Biochemist: What is the target, and where is its site?

Structural biologist: It is a peptidyl-prolyl cis-trans isomerase. The site is a pocket of aromatic and aliphatic side chains, bordered by loops and charged residues.

Biochemist: The target's sequence is: MSKTKMPSVQGTKGSKPTLTFPGTEAPEGLHVQLLDAGTGPEVKAGDTISTHYLGQSWDGAVFDNSYDRGRPLSFRVGVGEVIRGWDDGLVGQRVGSRVLLSIPAELGYGDHGVPQAGIKGGATLVFVTEILGIA

The starting binder, a nanobody, is: EVQLVESGGGLVQPGRSLTLSCAASGSTVSFHIMGWYRQAPGKQRELVAAIYKGNIYYADSVKGRFTISRDNAKNSIYLQMNSLRPEDTALYYCARQESPMTLQTYWGQGTQVTVSS

A model of the two together, with the target as the first chain:
């Protein structure tokens, strides 16, 4: 009867979301849940994409978001410019999509974390990522 | 374009203090990971201190002696270096990382700190 549960996401596409965690342990492995399907072109490895996102440790603090900055993050996807969980989770998604990512430490920051950003070692990272365009 | 300009380096005697400054343009220091790195000759660049939103990090080798601060009105960060030691001698860089998940860091040109008698 027990099933892996992802956080629920509040807020509409285009706005900063909030997350409600289920009270269970983080799932193992990379989990990708499509929240809103986009109708634009498919993202391929090597594309430069523009994203809005919110990142939060499982049952922890929001460590980053682009909505409060008012500026999207642009990067080349699928080539190691970002953590592996983003590369693996975003390649193949369509422009206009909003996705929920649960990223285990081995596809994120491993045992060391990013202390300067408040990300503890071993943390499962949860992202809500909205793909705005391909450059 | 993001530009980071360090200043405040120099030659000082052991036990003295220096304040390094980094003025940023084309980017807002309060929204990004801002940090000070240093590189001694023949060594790899190492993180000394960083500030991100409400979090501050110090390397063990400088904890208690160095203080990072941010002045949002001047779009600047600072490194107060007290009780300087010869092993603090290095080229000090201001650094900006756009987001925790990105692996790229933007660097200033560096300012030399030399601690010697």
């Amino acid at each position: 009867m027990s099933k892996t549960k992802m956080p629920s996401v509040q807020g509409t596409k285009g706005s900063k979301p909030t997350l409600t965690f289920p009270g269970t342990e983080a799932p193992e492995g990379l989990h990708v849940q499509l929240l809103d399907a986009g109708t634009g072109p498919e993202v391929k490895a090597g594309d430069t994409i523009s994203t809005h996102y919110l990142g939060q440790s499982w049952d922890g603090a929001v460590f980053d978001n682009s909505y409060d900055r008012g500026r999207p993050l642009s990067f080349r996807v699928g080539v190691g410019e970002v953590i592996r969980g983003w590369d693996d989770g975003l390649v193949g998604q369509r422009v206009g999509s909003r996705v929920l990512l649960s990223i285990p430490a081995e596809l994120g920051y491993g045992d060391h974390g990013v202390p300067q950003a408040g990300i503890k070692g071993g943390a499962t990272l949860v992202f809500v990522t909205e793909i705005l365009g391909i450059a | 374009e993001v530009q980071l300009v360090e200043s405040g380096g120099g030659l000082v005697q052991p036990g003295r203090s220096l304040t390094l400054s980094c003025a940023a343009s084309g980017s807002t220091v309060s929204f990004h990971i801002m940090g000070w790195y240093r590189q001694a000759p023949g060594k790899q660049r190492e993180l000394v201190a960083a500030i991100y939103k409400g979090n501050i990090y110090y390397a063990d080798s400088v904890k208690g002696r160095f203080t990072i601060s941010r002045d949002n009105a001047k779009n600047s960060i600072y490194l107060q270096m007290n009780s300087l030691r010869p092993e603090d001698t290095a080229l000090y860089y201001c650094a900006r990382q756009e987001s925790p998940m990105t692996l790229q860091t933007y660097w200033g040109q560096g300012t030399q700190v030399t601690v010697s008698s």

Structural biologist: Every structure and outcome here is a computed prediction, not a laboratory measurement. Numbering is sequential along each chain and follows no antibody scheme. Each candidate is built from and compared with the incumbent, the best design so far.

Biochemist: Leu103Met, in CDR3: good idea or bad idea for binding?

Structural biologist: Neither; predicted binding holds steady, so leucine stays. Both residues touch the target's Glu81 and Val82, and methionine also reaches Ile83. Their hydrogen bond to Glu81 joins backbone to backbone, which may explain the tolerance.

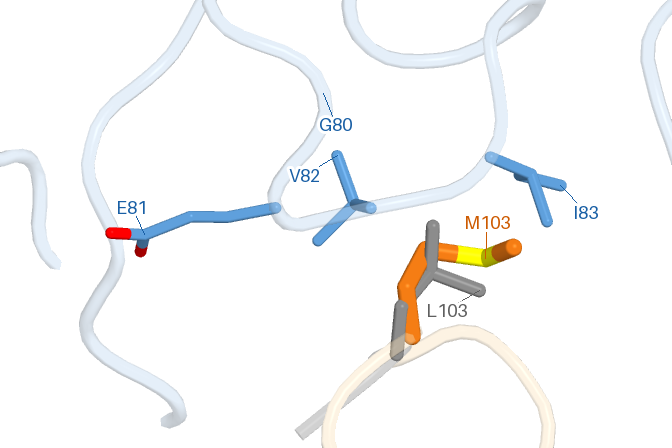
Leu103Met beside target Gly80, Glu81, Val82 and Ile83, with the old side chain gray, the new orange and target residues blue. Only one of the repeated predictions is pictured each time, with dashes for its possible hydrogen bonds; the description keeps to bonds found in a majority of the models.

Biochemist: Do Ala50Tyr in CDR2 and Ser99Val in CDR3 impair binding?

Structural biologist: No, modelled binding is intact, though neither is kept. Tyrosine touches target Gln116, as alanine does. Valine trades serine's hydrogen bonds to target Tyr53 and Asp64 for possibly compensating contact with Leu73.

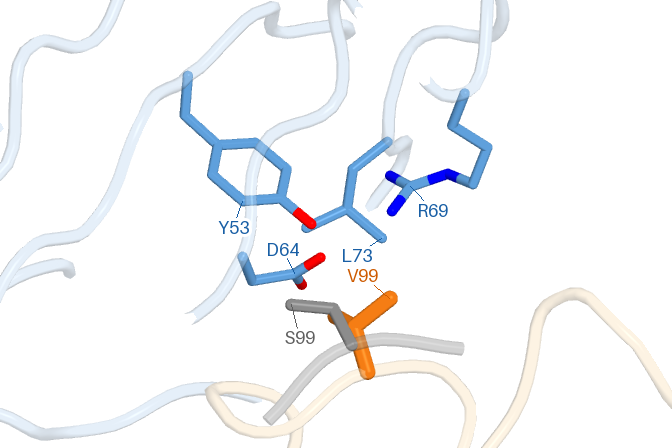
Ser99Val with target Tyr53, Asp64, Arg69 and Leu73.

Biochemist: Does Met101Ile, in CDR3, strengthen binding?

Structural biologist: Yes, in the prediction, and it becomes the incumbent. Isoleucine keeps the backbone hydrogen bonds to target Ile83 and Tyr109 and nestles among Tyr53, Val82, Trp86 and Phe127. It gives up packing against Leu73 and Ile83, so perhaps the advantage is a stiffer, branched shape.

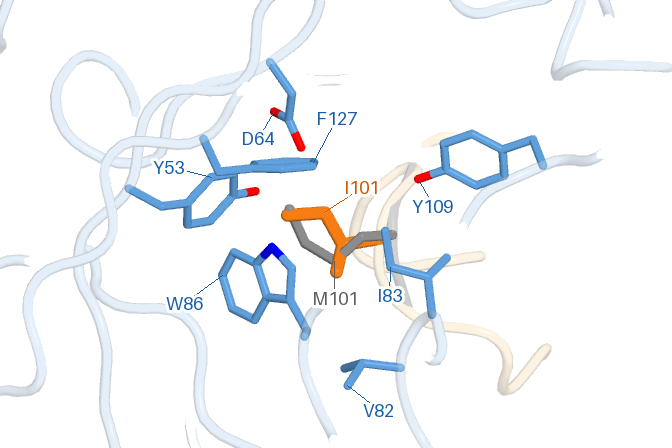
Met101Ile among target Tyr53, Val82, Trp86 and Phe127.

Biochemist: Claim: Ile101Arg and the incumbent bind about equally. True or false?

Structural biologist: False; it is predicted to bind worse. Its placement is too uncertain to read contacts from, but a charge plausibly suits this hydrophobic pocket poorly.

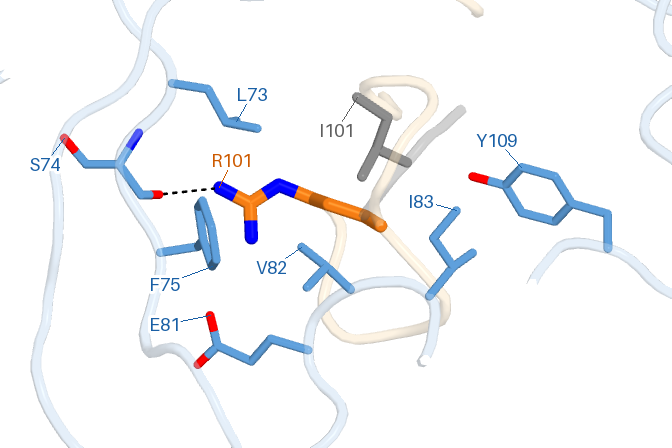
Ile101Arg with target Leu73, Phe75, Glu81 and Val82.

Biochemist: Ile101Thr with Thr102Ile: good idea or bad?

Structural biologist: Neither; computed binding is similar, and the incumbent stands. Thr101 keeps the backbone bonds but loses target Tyr53 and Phe127, while Ile102 adds target Phe75 alongside Leu73. A loss and a gain may cancel.

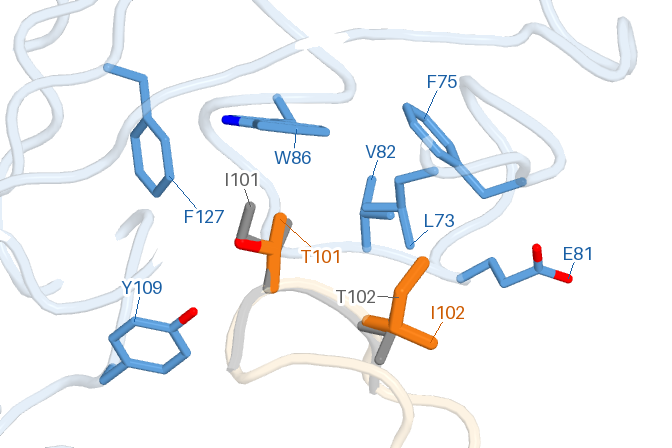
Ile101Thr and Thr102Ile with target Leu73, Phe75, Val82 and Trp86.

Biochemist: Do Thr28Pro in CDR1 and Tyr52Phe in CDR2 impair binding?

Structural biologist: No, predicted binding improves, and both carry forward. Phe52 rests against target Asp64 and Ala117, without tyrosine's hydrogen bond to Asp64. Pro28 only grazes target Arg71, but that arginine gains a hydrogen bond from binder Ser27 and contact with binder Phe31. Proline may set the loop's shape, though the credit can't be divided.

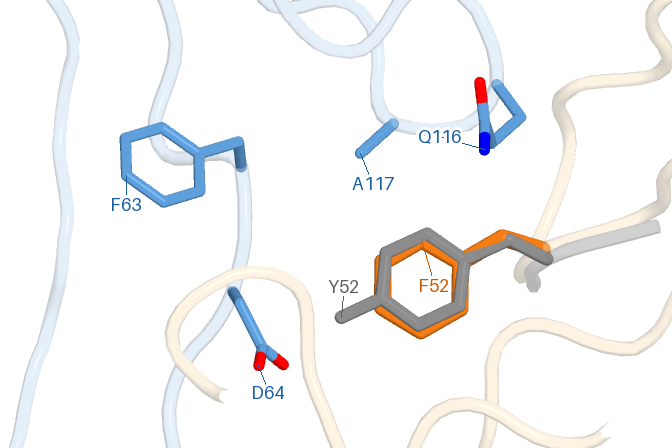
Tyr52Phe with target Phe63, Asp64, Gln116 and Ala117.

Biochemist: Does Pro100Glu, in CDR3, strengthen binding?

Structural biologist: No, modelled binding gets far weaker. Proline lies against target Phe63, Asp64 and Ala117. Glutamate puts a negative charge near Asp64, so repulsion probably hurts, as may losing the rigid ring.

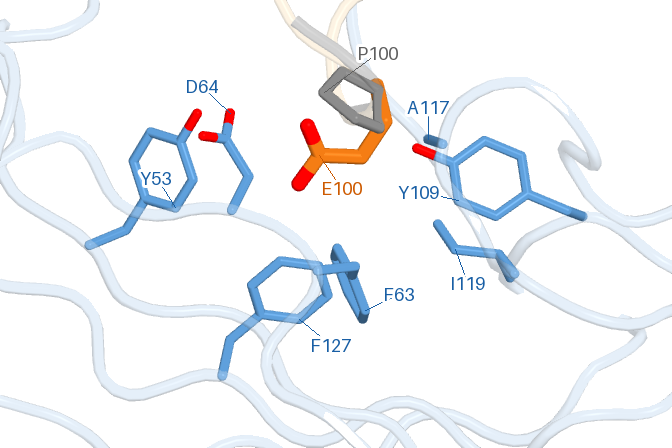
Pro100Glu with target Phe63, Asp64, Tyr109 and Ala117.

Biochemist: True or false: Ile101Trp binds about as well as the incumbent.

Structural biologist: False; expected binding is weaker. Tryptophan adds packing with target Phe63, Asp64 and Ile83 but loses Val82. Despite touching more, its bulky ring may fit less comfortably.

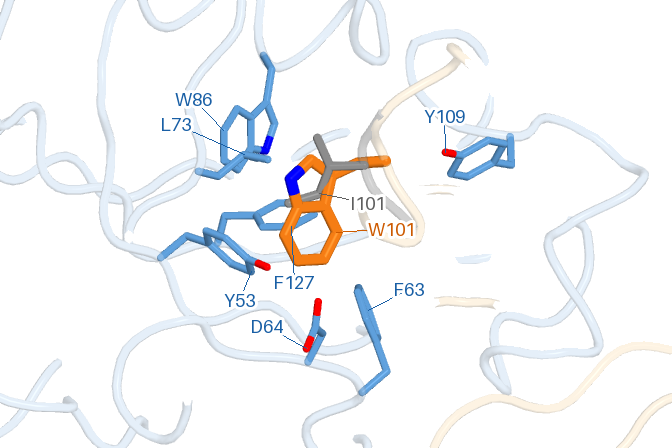
Ile101Trp among target Tyr53, Phe63, Asp64 and Trp86.

Biochemist: Phe52Ile with Tyr57Trp, both in CDR2: good idea or bad?

Structural biologist: Bad; predicted binding drops. Trp57 keeps tyrosine's contacts with target Pro115 and Gln116. Ile52, however, loses target Asp64 and Ala117, and binder Lys53 loses its salt bridge to Asp64. That suggests a ring helps at 52, though neither mutation is isolated.

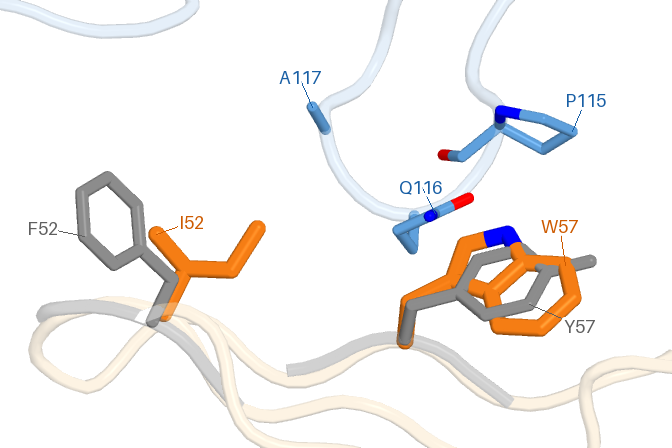
Phe52Ile and Tyr57Trp by target Pro115, Gln116 and Ala117, with the old binder overlaid on the new pose.

Biochemist: Does Gln97Arg, in CDR3, impair binding?

Structural biologist: No, computed binding improves, making this the incumbent. Glutamine skims target Gln116, whereas arginine skims Tyr109 and Val114. Gln116 gains contact with binder framework residue Leu47 and loses binder Tyr57. These small shifts don't clearly explain the gain.

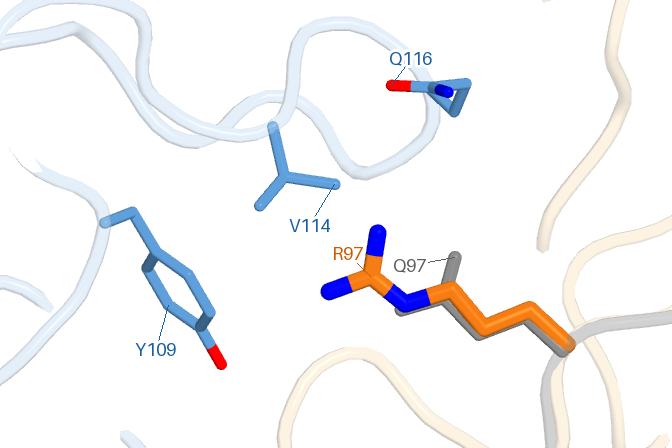
Gln97Arg with target Tyr109, Val114 and Gln116.

Biochemist: Does Ile101Asn strengthen binding?

Structural biologist: No, it is predicted to weaken it. The backbone bonds survive, but contacts with target Tyr53, Leu73 and Val82 go. Burying a polar amide probably costs more than the remaining packing repays.

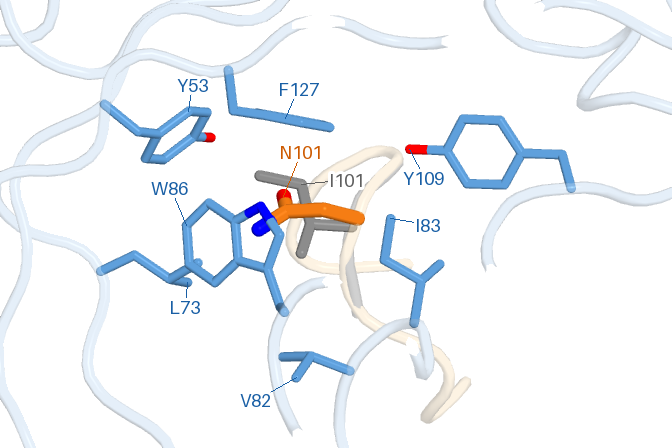
Ile101Asn among target Tyr53, Leu73, Val82 and Trp86.

Biochemist: Claim: Arg97Gln with Gln104Arg, also in CDR3, leaves binding about equal. True or false?

Structural biologist: False; modelled binding is worse. Gln97 returns to target Gln116, which loses binder Leu47. Arg104 only brushes target Glu81, forming no salt bridge, so it apparently can't substitute for Arg97.

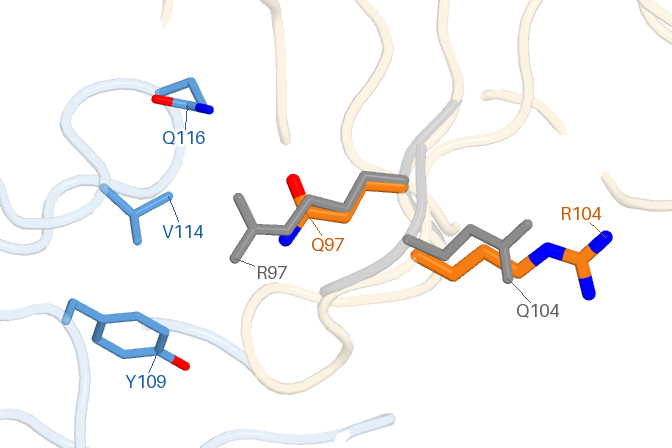
Arg97Gln and Gln104Arg with target Tyr109, Val114 and Gln116.

Biochemist: Tyr57Asp with Arg97His: good idea or bad?

Structural biologist: Bad; predicted binding falls sharply. Asp57 touches target Gln116 instead of Pro115, and His97 makes no lasting contact. Aromatic rings pack well against proline, so losing that pairing may contribute.

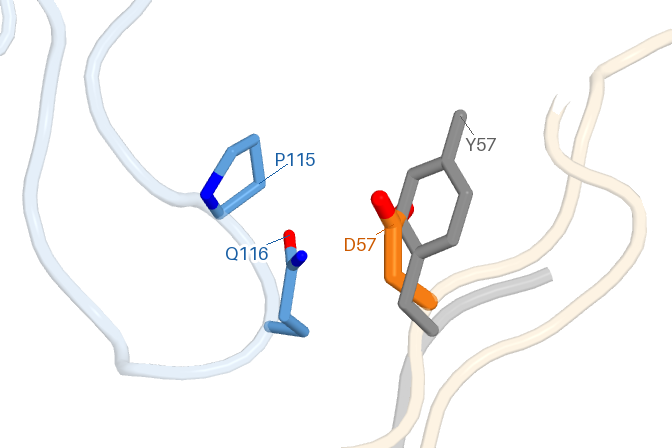
Tyr57Asp with target Pro115 and Gln116.

Biochemist: Does Ala50Val impair binding?

Structural biologist: Yes, in the prediction. Valine still meets target Gln116, but binder Ile33 and Leu47 lose that residue while binder Asn55 gains it. Branching may dislodge the glutamine; size alone is a doubtful explanation, since tyrosine is tolerated alongside Ser99Val.

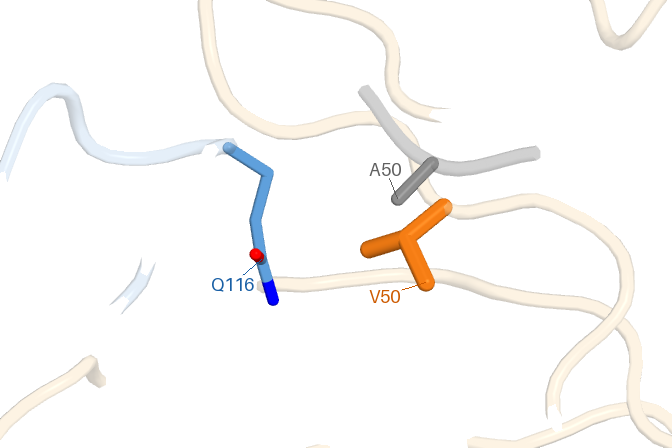
Ala50Val with target Gln116.

Biochemist: Do Phe31Trp, in CDR1, and Ala50Asn strengthen binding?

Structural biologist: No, computed binding is much weaker. Position 31 still touches target Arg69 and Arg71, and position 50 target Gln116. But binder Ser27 loses its hydrogen bond to Arg71, and binder Leu47 its contact with Gln116. Either mutation could be unsettling its neighbours.

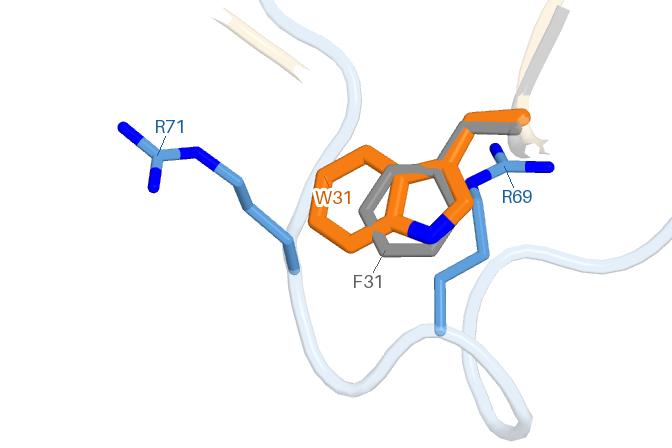
Phe31Trp with target Arg69 and Arg71.

Biochemist: True or false: Phe52Tyr with Leu103Phe roughly matches the incumbent.

Structural biologist: False; it is expected to bind worse. Tyr52 hydrogen-bonds to target Asp64 and the Phe63 backbone, and Phe103 keeps leucine's partners. Packing is lost between binder Lys53 and target Asp64, and between binder Glu98 and target Leu73. The cause is unclear, but added hydrogen bonds guarantee nothing.

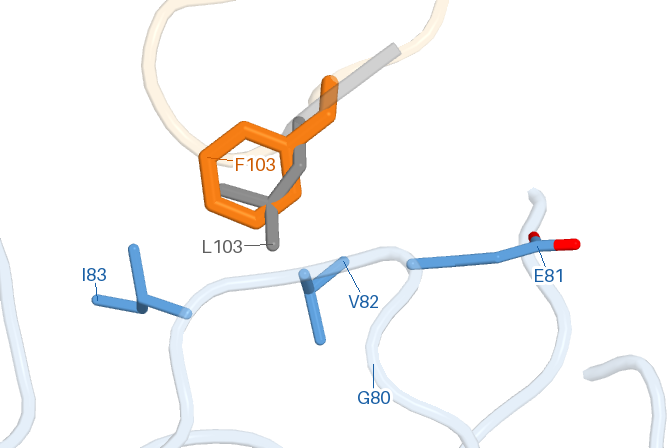
Leu103Phe with target Gly80, Glu81, Val82 and Ile83.

Biochemist: Ile33Tyr, in CDR1: good idea or bad?

Structural biologist: Bad; modelled binding drops steeply. Tyrosine still touches target Gln116, but binder Phe31, Lys53 and Tyr57 lose packing with target Arg71, Asp64 and Pro115, respectively. The larger ring may shift the surrounding loops.

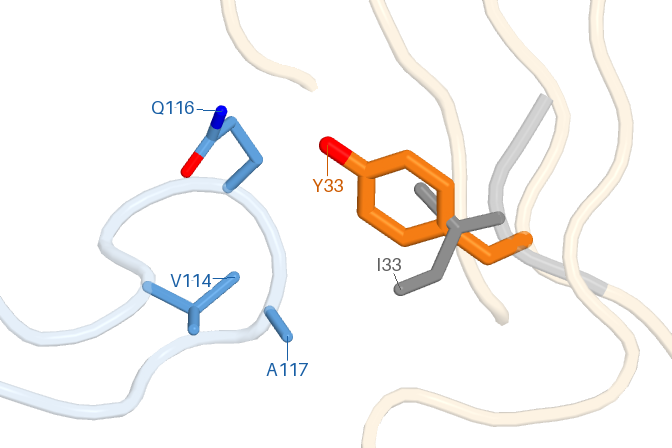
Ile33Tyr with target Val114, Gln116 and Ala117.

Biochemist: Does Ser99Met impair binding?

Structural biologist: Yes, predicted binding suffers badly. Serine lightly touches target Tyr53, Asp64 and Leu73. Methionine reaches Arg69 instead, while binder Ile101 trades packing with target Tyr53 for Ile83. The long side chain may disturb how CDR3 sits.

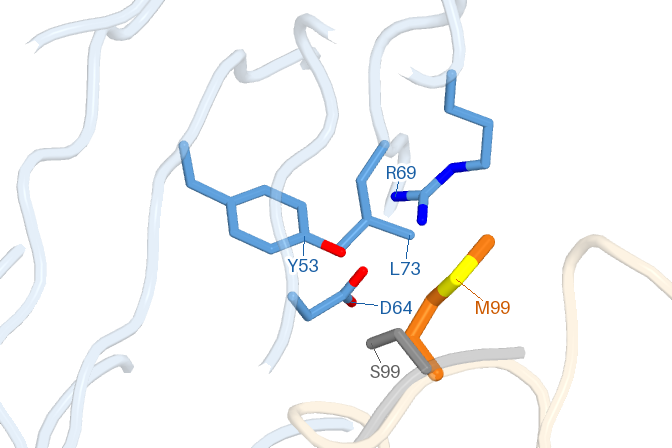
Ser99Met with target Tyr53, Asp64, Arg69 and Leu73.

Biochemist: Which candidate ranks best overall?

Structural biologist: The one carrying Thr28Pro, Tyr52Phe, Gln97Arg and Met101Ile. It is predicted to bind far better than the start, with a confidently modelled interface.

Its sequence is: EVQLVESGGGLVQPGRSLTLSCAASGSPVSFHIMGWYRQAPGKQRELVAAIFKGNIYYADSVKGRFTISRDNAKNSIYLQMNSLRPEDTALYYCARRESPITLQTYWGQGTQVTVSS

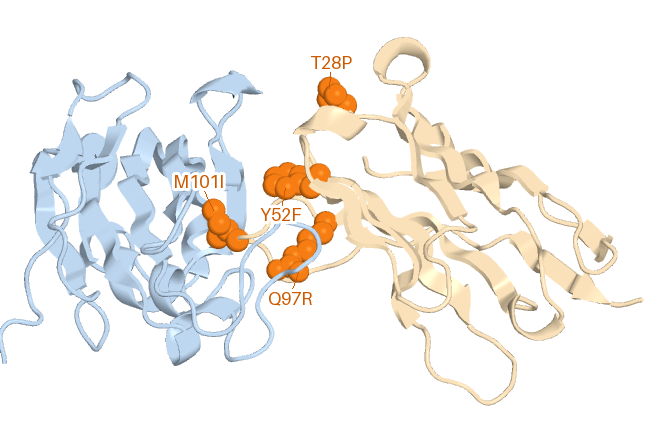
The final complex, with the target pale blue, the binder pale orange and side chains that differ from the start as orange spheres.

Biochemist: So what does this target want from a binder?

Structural biologist: The predictions favor a CDR3 anchored by backbone hydrogen bonds to target Glu81, Ile83 and Tyr109. On the binder, that goes with a small residue at 99, proline at 100, a medium-sized hydrophobe at 101, preferably isoleucine, and leucine or methionine at 103. Arginine is favored at 97, for unclear reasons.

Around that core, they favor binder Phe52 together with Pro28, Phe31 against the target's arginines, Tyr57 against target Pro115, and binder Ile33 and Ala50 around target Gln116.

They disfavor arginine, asparagine or tryptophan at binder position 101, negative charge at 100, methionine at 99, tyrosine at 33 and valine at 50. Preserving the neighbours' fit appears to matter more than adding contacts.